The starting design was a nanobody (VHH) modelled against an acylphosphatase-like domain-containing protein from Niabella, with its CDR loops lying across a target helix and the strands beside it.

Target sequence, possibly one domain of the full protein: MITIEISIKGAPVHAAILEQLEQKARELSITGTLTRNSDGTSVLLSSGTEADVTNYVNWFENLSRQQGFRPEVKNIAFKAFYKFSVS

Starting nanobody: QVQLQESGGGLVQAGGSLRLSCAASGRTFLLFNMGWFRKAPGKEREFVAAISRSGGSTYYADSVKGRFAFSRDNAKNTVYLQMNSLKPEDTAVYYCVADLGFWLDGLRRSDNSYWGQGTQVTVSS

Predicted complex (target, then binder):
Amino acid sequence: MITIEISIKGAPVHAAILEQLEQKARELSITGTLTRNSDGTSVLLSSGTEADVTNYVNWFENLSRQQGFRPEVKNIAFKAFYKFSVS
Amino acid sequence: QVQLQESGGGLVQAGGSLRLSCAASGRTFLLFNMGWFRKAPGKEREFVAAISRSGGSTYYADSVKGRFAFSRDNAKNTVYLQMNSLKPEDTAVYYCVADLGFWLDGLRRSDNSYWGQGTQVTVSS
């Protein structure tokens, strides 16, 4: 089990994109959070098996190209979540 | 954390071939884009090749296109650089690099780049 932190800059995460993030997380058994900050940035925490998180990150990389996001990725200490949540 | 160990360097005649290997230790190999850089005496470190974390995309510096082939074996946590038609100007220390960032043209935007110690390649005329 691993956790990846992605800081999202460049463009806001609109409701339609939020739905895609949640749907894909559910499909890949990803738990975590998406937190939208007041400065316009967002932080996506994704936890799961190494294989599942890798698939989610690859999918998110393609989405980022379409949306104009400028993501920054960190491998962080594992964090357990019950589900994927948005705040 | 990932630790990288290069191997397969050595002395070879011009026109010859070498295969470099880079073995990764650590639990997050699948998440890394992998690359090769090289440093020749009196020159700045230069990009050679990169392979995406999925293995689906490879990228090469113009100076090595058509001669070098980059591949990854995720089951062995290892990447390979097949170097054919070697020229004296390919002489350098070759470094394996792992990066978590979202990039297509090199490993330049992330504080999470991990570098090996390098392996010497010497091409004699």
């Amino acid at each position: 089990m691993i956790t990846i932190e992605i800081s999202i800059k460049g463009a806001p995460v609109h409701a339609a994109i939020l739905e895609q993030l949640e749907q894909k997380a559910r499909e890949l058994s990803i738990t975590g959070t998406l937190t939208r900050n007041s400065d316009g940035t967002s932080v996506l925490l994704s936890s799961g098996t190494e294989a599942d998180v890798t698939n989610y990150v690859n999918w998110f990389e393609n989405l980022s190209r379409q949306q104009g996001f400028r993501p920054e990725v960190k491998n962080i200490a594992f964090k357990a979540f019950y589900k994927f949540s948005v705040s | 954390q990932v630790q990288l160990q290069e191997s397969g360097g050595g002395l070879v005649q011009a026109g010859g071939s070498l295969r470099l290997s880079c073995a990764a230790s650590g639990r997050t190999f699948l998440l890394f884009n992998m690359g090769w850089f090289r440093k020749a005496p009196g020159k700045e470190r230069e990009f050679v090749a990169a392979i995406s974390r999925s293995g689906g995309s490879t990228y090469y510096a113009d100076s090595v296109k058509g001669r070098f082939a980059f591949s990854r074996d995720n089951a062995k946590n290892t990447v390979y650089l097949q170097m054919n038609s070697l020229k004296p100007e390919d002489t350098a220390v070759y470094y394996c690099v792992a990066d978590l960032g979202f990039w297509l043209d090199g490993l330049r935007r992330s504080d999470n780049s991990y570098w090996g110690q390098g392996t010497q390649v010497t091409v004699s005329s």

Residues are numbered sequentially along each chain, not by an antibody scheme. In CDR1, the backbone of T28, F29 and L30 hydrogen-bonded to target E50, while L31 nestled among target I2, I4, V53 and T54. R53 of CDR2 lay against target V57 and N58 and formed a salt bridge with E61. In CDR3, L100 met target V73 and N75, F102 sat between helix and strand, L104 leaned on target R65, and N112 hydrogen-bonded to the backbone of target V73. All structures and binding outcomes here are predictions, with no affinity measurements behind them.

Each round mutated the parent sequence, meaning the best design up to that point.

Round 1 tried F29N+F102H, which was predicted to be damaging. F29 had bonded to target E50 through its backbone, and F102 had rested against target V57, F60, E61, P71 and V73. The variant could not be placed reliably. A polar imidazole may suit that largely hydrophobic patch poorly, but the two mutations were not separated.

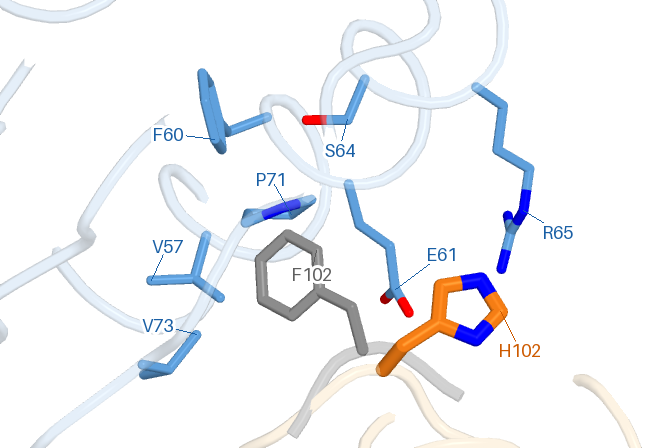
F102H overlaid on the parent pose, with the old side chain in gray, the new one in orange, and target residues including V57, F60 and P71 in blue. In every panel, a dashed line is a polar contact in that particular model; the text counts only contacts that most of the models share.

In round 2, the F102T variant was predicted to bind more weakly. No dependable pose replaced the one in which the phenyl ring had reached from target F60 to V73. Threonine is short and partly polar, and probably could not cover the same surface.

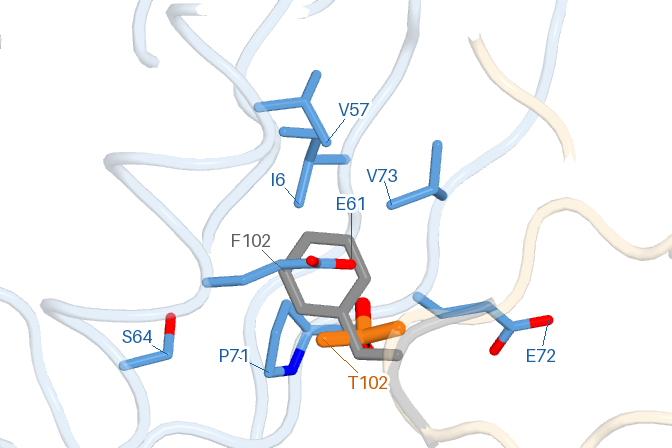
F102T beside target I6, V57, E61, P71 and V73.

L31Y, in round 3, was predicted to be damaging. The leucine had fitted between target strand residues I2 and I4 and helix residues V53 and T54. The tyrosine variant's position was uncertain, but a rigid ring tipped with a hydroxyl may be too large for this mostly aliphatic site.

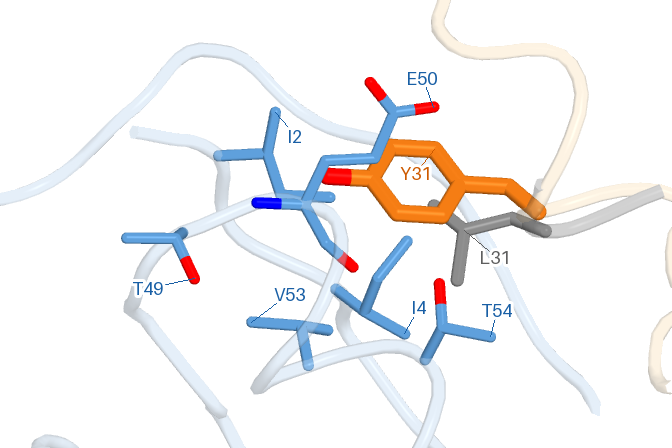
L31Y superimposed on the parent pose, near target I2, I4, V53 and T54.

Round 4 combined F29Y+F102Y, and predicted binding weakened. Each mutation added only a hydroxyl, yet no convincing complex emerged. Since F29 had used its backbone to engage target E50, burying a hydroxyl at 102 near target F60 and V73 is a plausible cost, though neither mutation was tested alone.

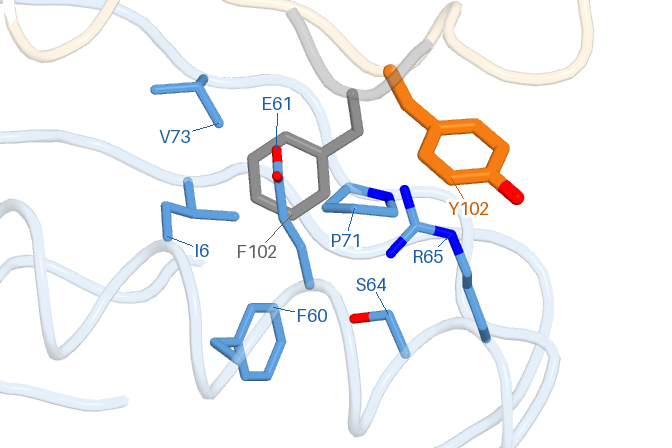
F102Y with target I6, F60, S64, P71 and V73.

Round 5 introduced L100S, which was predicted to be damaging. L100 had lain along the target strand at V73 and N75, and the variant had no well-defined binding mode. Serine presumably offered too little nonpolar surface to replace that packing.

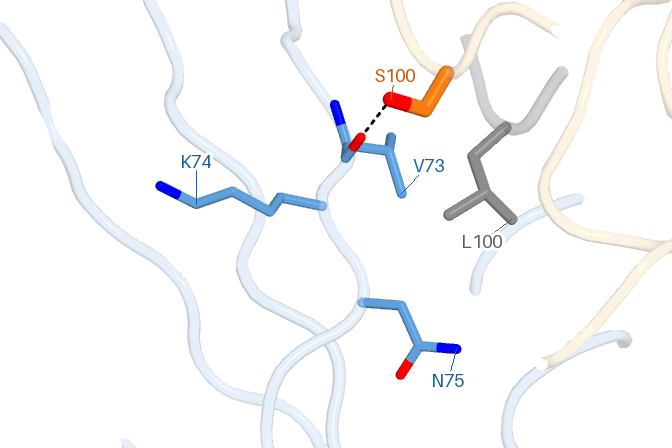
L100S alongside target V73, K74 and N75.

With L31F+S54A in round 6, the nanobody was predicted to bind more weakly. Binder S54 had only grazed target N58, whereas L31 had been seated against target I2, I4, V53 and T54. The new contacts could not be established. Excess aromatic bulk at 31 would agree with round 3, although S54A may have contributed.

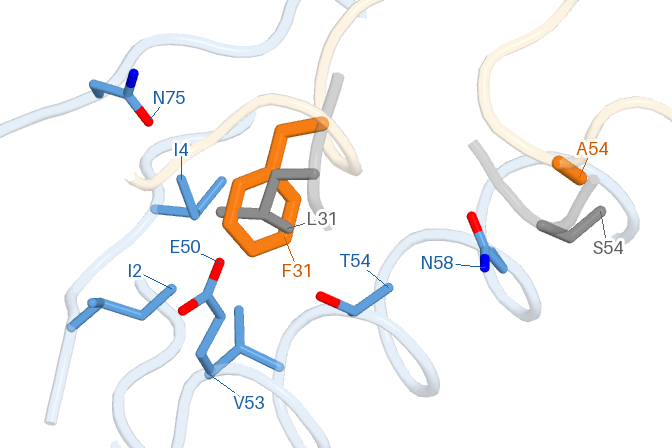
L31F+S54A with target I2, I4, V53, T54 and N58.

Round 7 tested R27N+T28V, which was predicted to be tolerated, with little change either way. Position 27 stayed peripheral, only brushing the target. V28 lost the backbone hydrogen bond to target E50 but settled against I2 and N75. Elsewhere, L31 picked up target V57 and F102 picked up target S64. These contacts brought no clear net gain, and the parent sequence was kept.

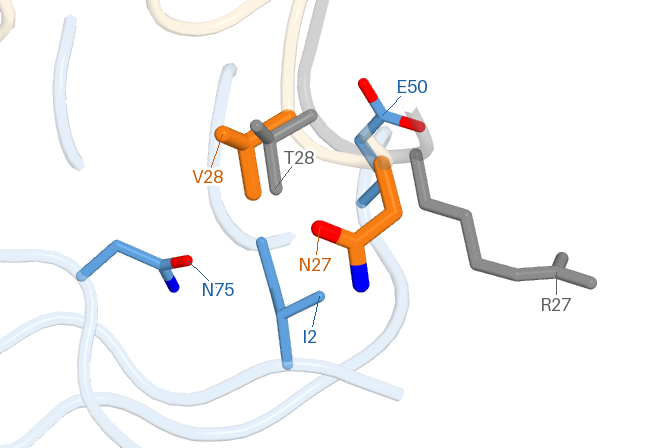
R27N+T28V near target I2, E50 and N75.

T28V alone, in round 8, was also predicted to be neutral. Swapping the threonine hydroxyl for a methyl again brought contact with target I2 and N75, this time with the backbone bond to E50 intact, and L31 again reached target V57. Position 28 thus appeared to accept a nonpolar side chain, and R27N seemed to have mattered little. The mutation was not carried forward.

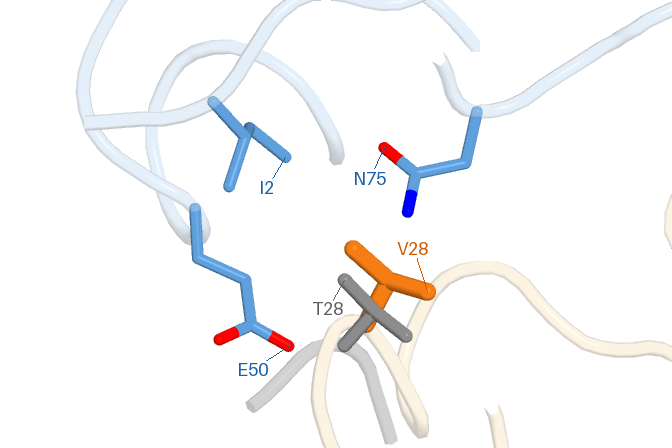
T28V with target I2, E50 and N75.

In round 9, L31N+W103H was predicted to be damaging. W103 had made only glancing contact with target E61, so the likelier cost was putting a polar amide where L31 had met target I2, I4 and V53. That remained an inference, as the mutations came together and gave no trustworthy pose.

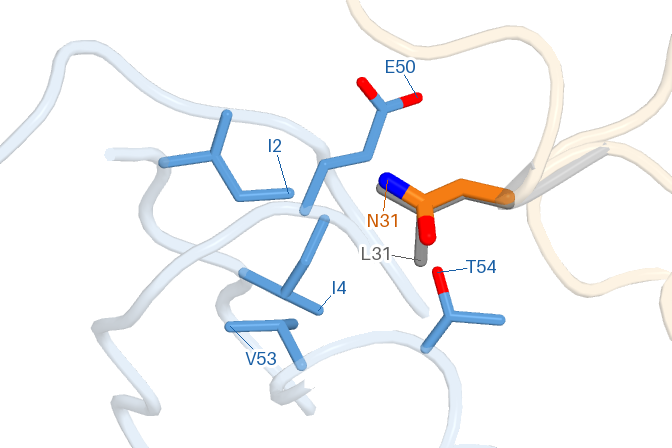
L31N laid onto the parent pose, among target I2, I4, V53 and T54.

Round 10 tried F102M and gave weaker predicted binding. The variant could not be confidently positioned on the patch around target V57, F60 and P71. Methionine is nonpolar but flexible and lacks a flat ring, suggesting that hydrophobicity alone was not enough here.

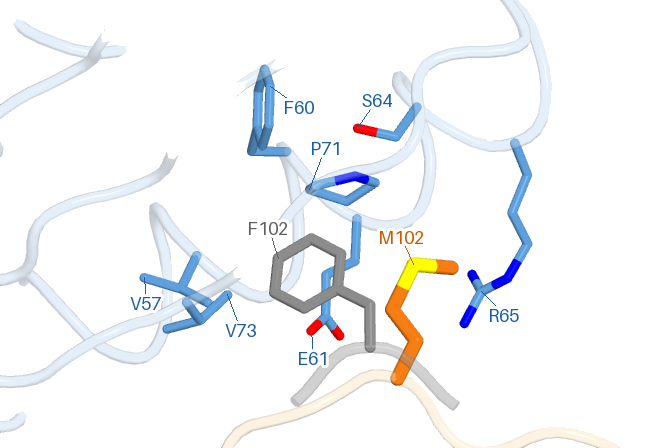
F102M beside target V57, F60, E61, P71 and V73.

T28I+L31I, in round 11, was predicted to be advantageous and became the parent sequence. I28 exchanged its backbone bond to target E50 for packing against E50 and N75. I31 kept target I4 and T54, left I2 and V53, reached V57, and made a backbone hydrogen bond to E50. Branched aliphatic side chains may fit this end of the helix well, but neither mutation could be credited separately.

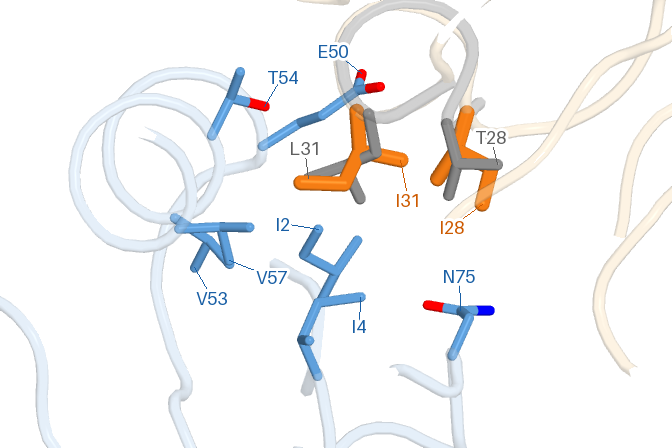
T28I+L31I with target I4, E50, T54, V57 and N75.

Round 12 made L100F, which was predicted to be severely damaging. The leucine had run along target V73, K74 and N75, and the phenylalanine variant found no reliable seat. Together with L100S, this suggested that the strand suits a medium-sized aliphatic residue better than a small polar one or a ring.

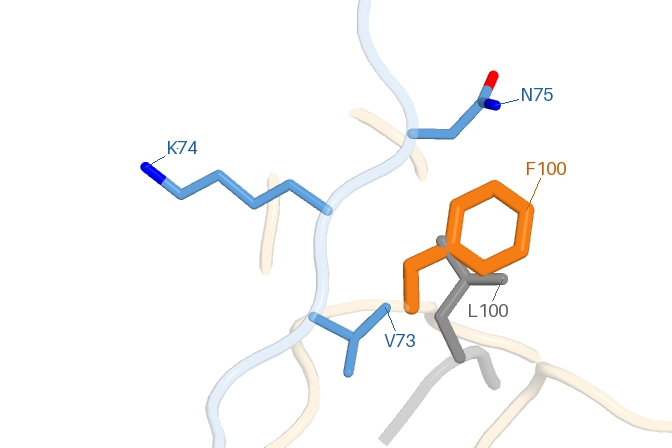
L100F alongside target V73, K74 and N75.

The L30K variant of round 13 was predicted to bind much more weakly. L30 had covered target E50 and A51 while its backbone bonded to E50. Although lysine could in principle pair with that glutamate, no credible complex resulted. Leucine's compact nonpolar surface was probably worth more here than a complementary charge.

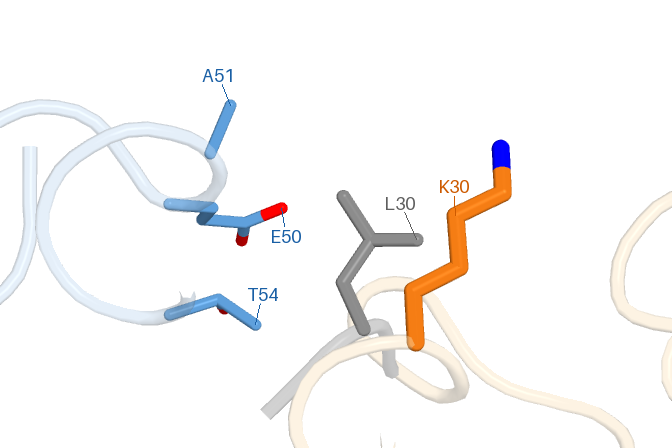
L30K near target E50, A51 and T54.

In round 14, W103K was predicted to be tolerated, and the parent sequence stayed as it was. The tryptophan had merely skimmed target E61 and R65, and the lysine made no persistent contact. The indole had apparently contributed little, and the added charge found no steady partner in E61.

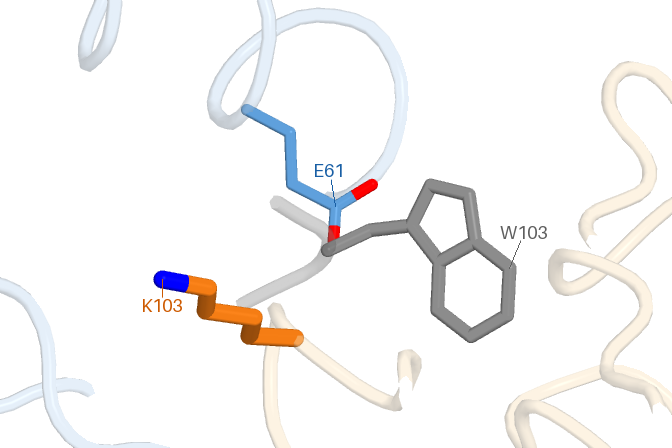
W103K with target E61.

Round 15 introduced N112W, which was predicted to be advantageous and was carried forward. N112 had hydrogen-bonded to the backbone of target V73, whereas W112 had no lasting contact with the target. The contacts did not explain the gain, and an effect on the shape of CDR3 is only a possibility.

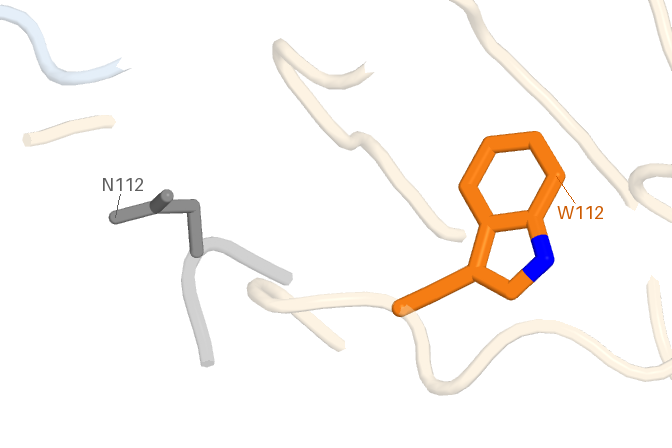
N112W, with the old binder laid onto the new pose and no target residue near enough to draw.

F102W, in round 16, was predicted to be strongly damaging. F102 had been surrounded by target V57, F60, E61, S64, P71 and V73, and the variant's placement was unresolved. Aromatic character was preserved, so the larger indole may simply have exceeded the space between helix and strand.

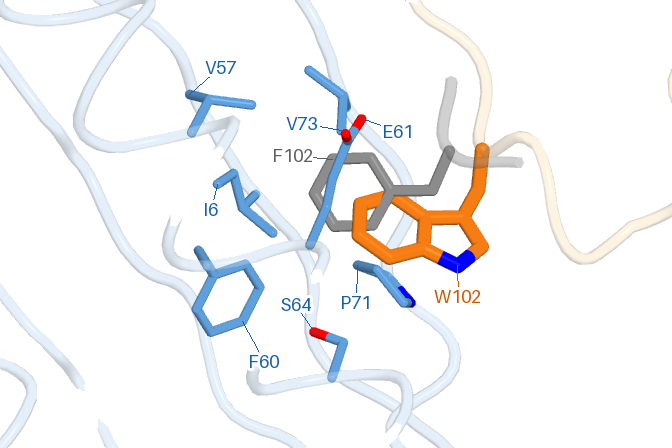
F102W among target I6, V57, F60, S64, P71 and V73.

With W103Y in round 17, the nanobody was predicted to bind much more tightly, and this became the parent sequence. In the preceding parent, W103 had made just a backbone hydrogen bond to target E61. Y103 kept it, tucked against target E61, S64, R65, R70 and P71, and hydrogen-bonded to the S64 side chain and the backbone of S64, R65 and F69. A slimmer ring ending in a hydroxyl seemed well matched to the place where the helix gives way to a loop and backbone groups are available. Binder D105 also gained a salt bridge with target R65, while R53 lost contact with target N58.

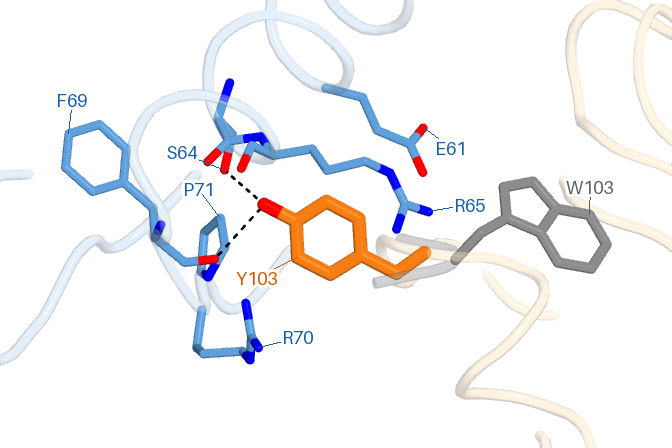
W103Y with target E61, S64, R65, F69, R70 and P71.

Round 18 paired I31Q+F102H, which was predicted to be highly damaging. I31 had contacted target I4 and V57, and F102 the neighbouring patch around target F60. The variant gave no dependable pose. Both mutations put polar groups at hydrophobic sites, as in earlier rounds, but their shares of the loss were unknown.

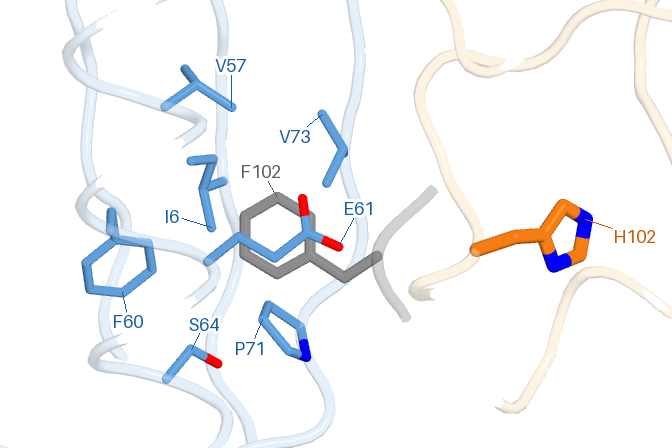
F102H overlaid on the parent pose, near target I6, V57, F60, P71 and V73.

In round 19, L30S made predicted binding far weaker. L30 had rested on target E50, A51 and T54, with a backbone bond to E50. Serine hydrogen-bonded to E50 and T54 but gave up the packing. Binder I28 also lost target E50 and binder Q1 lost its hold on target N75, although R53 regained target N58. As with lysine, polarity appeared to be a poor substitute for leucine's nonpolar bulk.

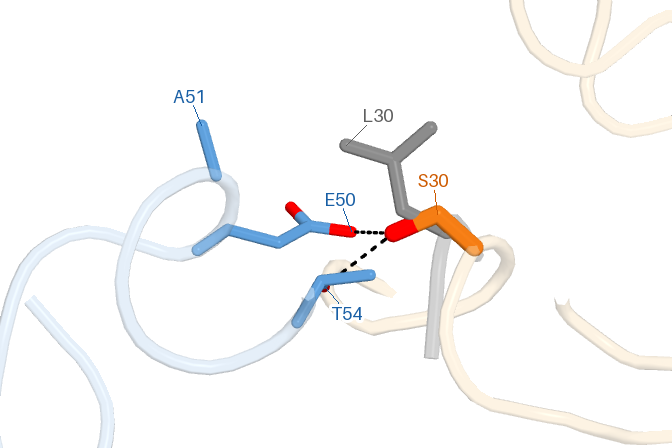
L30S beside target E50, A51 and T54.

The best design overall came from round 17 and carried T28I+L31I+W103Y+N112W. It was predicted to bind much more tightly than the starting nanobody, with a confidently modelled interface.

Final sequence: QVQLQESGGGLVQAGGSLRLSCAASGRIFLIFNMGWFRKAPGKEREFVAAISRSGGSTYYADSVKGRFAFSRDNAKNTVYLQMNSLKPEDTAVYYCVADLGFYLDGLRRSDWSYWGQGTQVTVSS

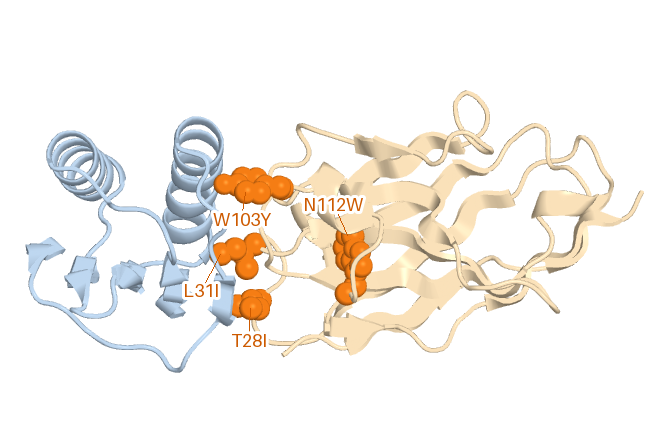
The whole final complex, with the target in pale blue, the binder in pale orange, and the side chains changed from the start as orange spheres.

Against this target, the predictions favored closely fitted nonpolar side chains along the helix and strands, with polar contacts around them. In CDR3, they preferred phenylalanine at 102 for the patch around target V57, F60, P71 and V73, leucine at 100 along target V73 to N75, and tyrosine at 103 to pack and hydrogen-bond at the end of the helix. Tryptophan at 112 helped for reasons the contacts did not reveal. In CDR1, they favored leucine at 30 and, as a pair, isoleucines at 28 and 31, with the backbone of 29 and 30 bonded to target E50. Salt bridges from binder R53 to target E61 and from binder D105 to target R65 accompanied this arrangement but were never probed by mutation.

The predictions argued against polar replacements at 30, serine or phenylalanine at 100, and every substitute tried at 102, most clearly threonine, methionine and tryptophan. Aromatic or amide side chains at 31 also looked best avoided, although only tyrosine was tested there on its own.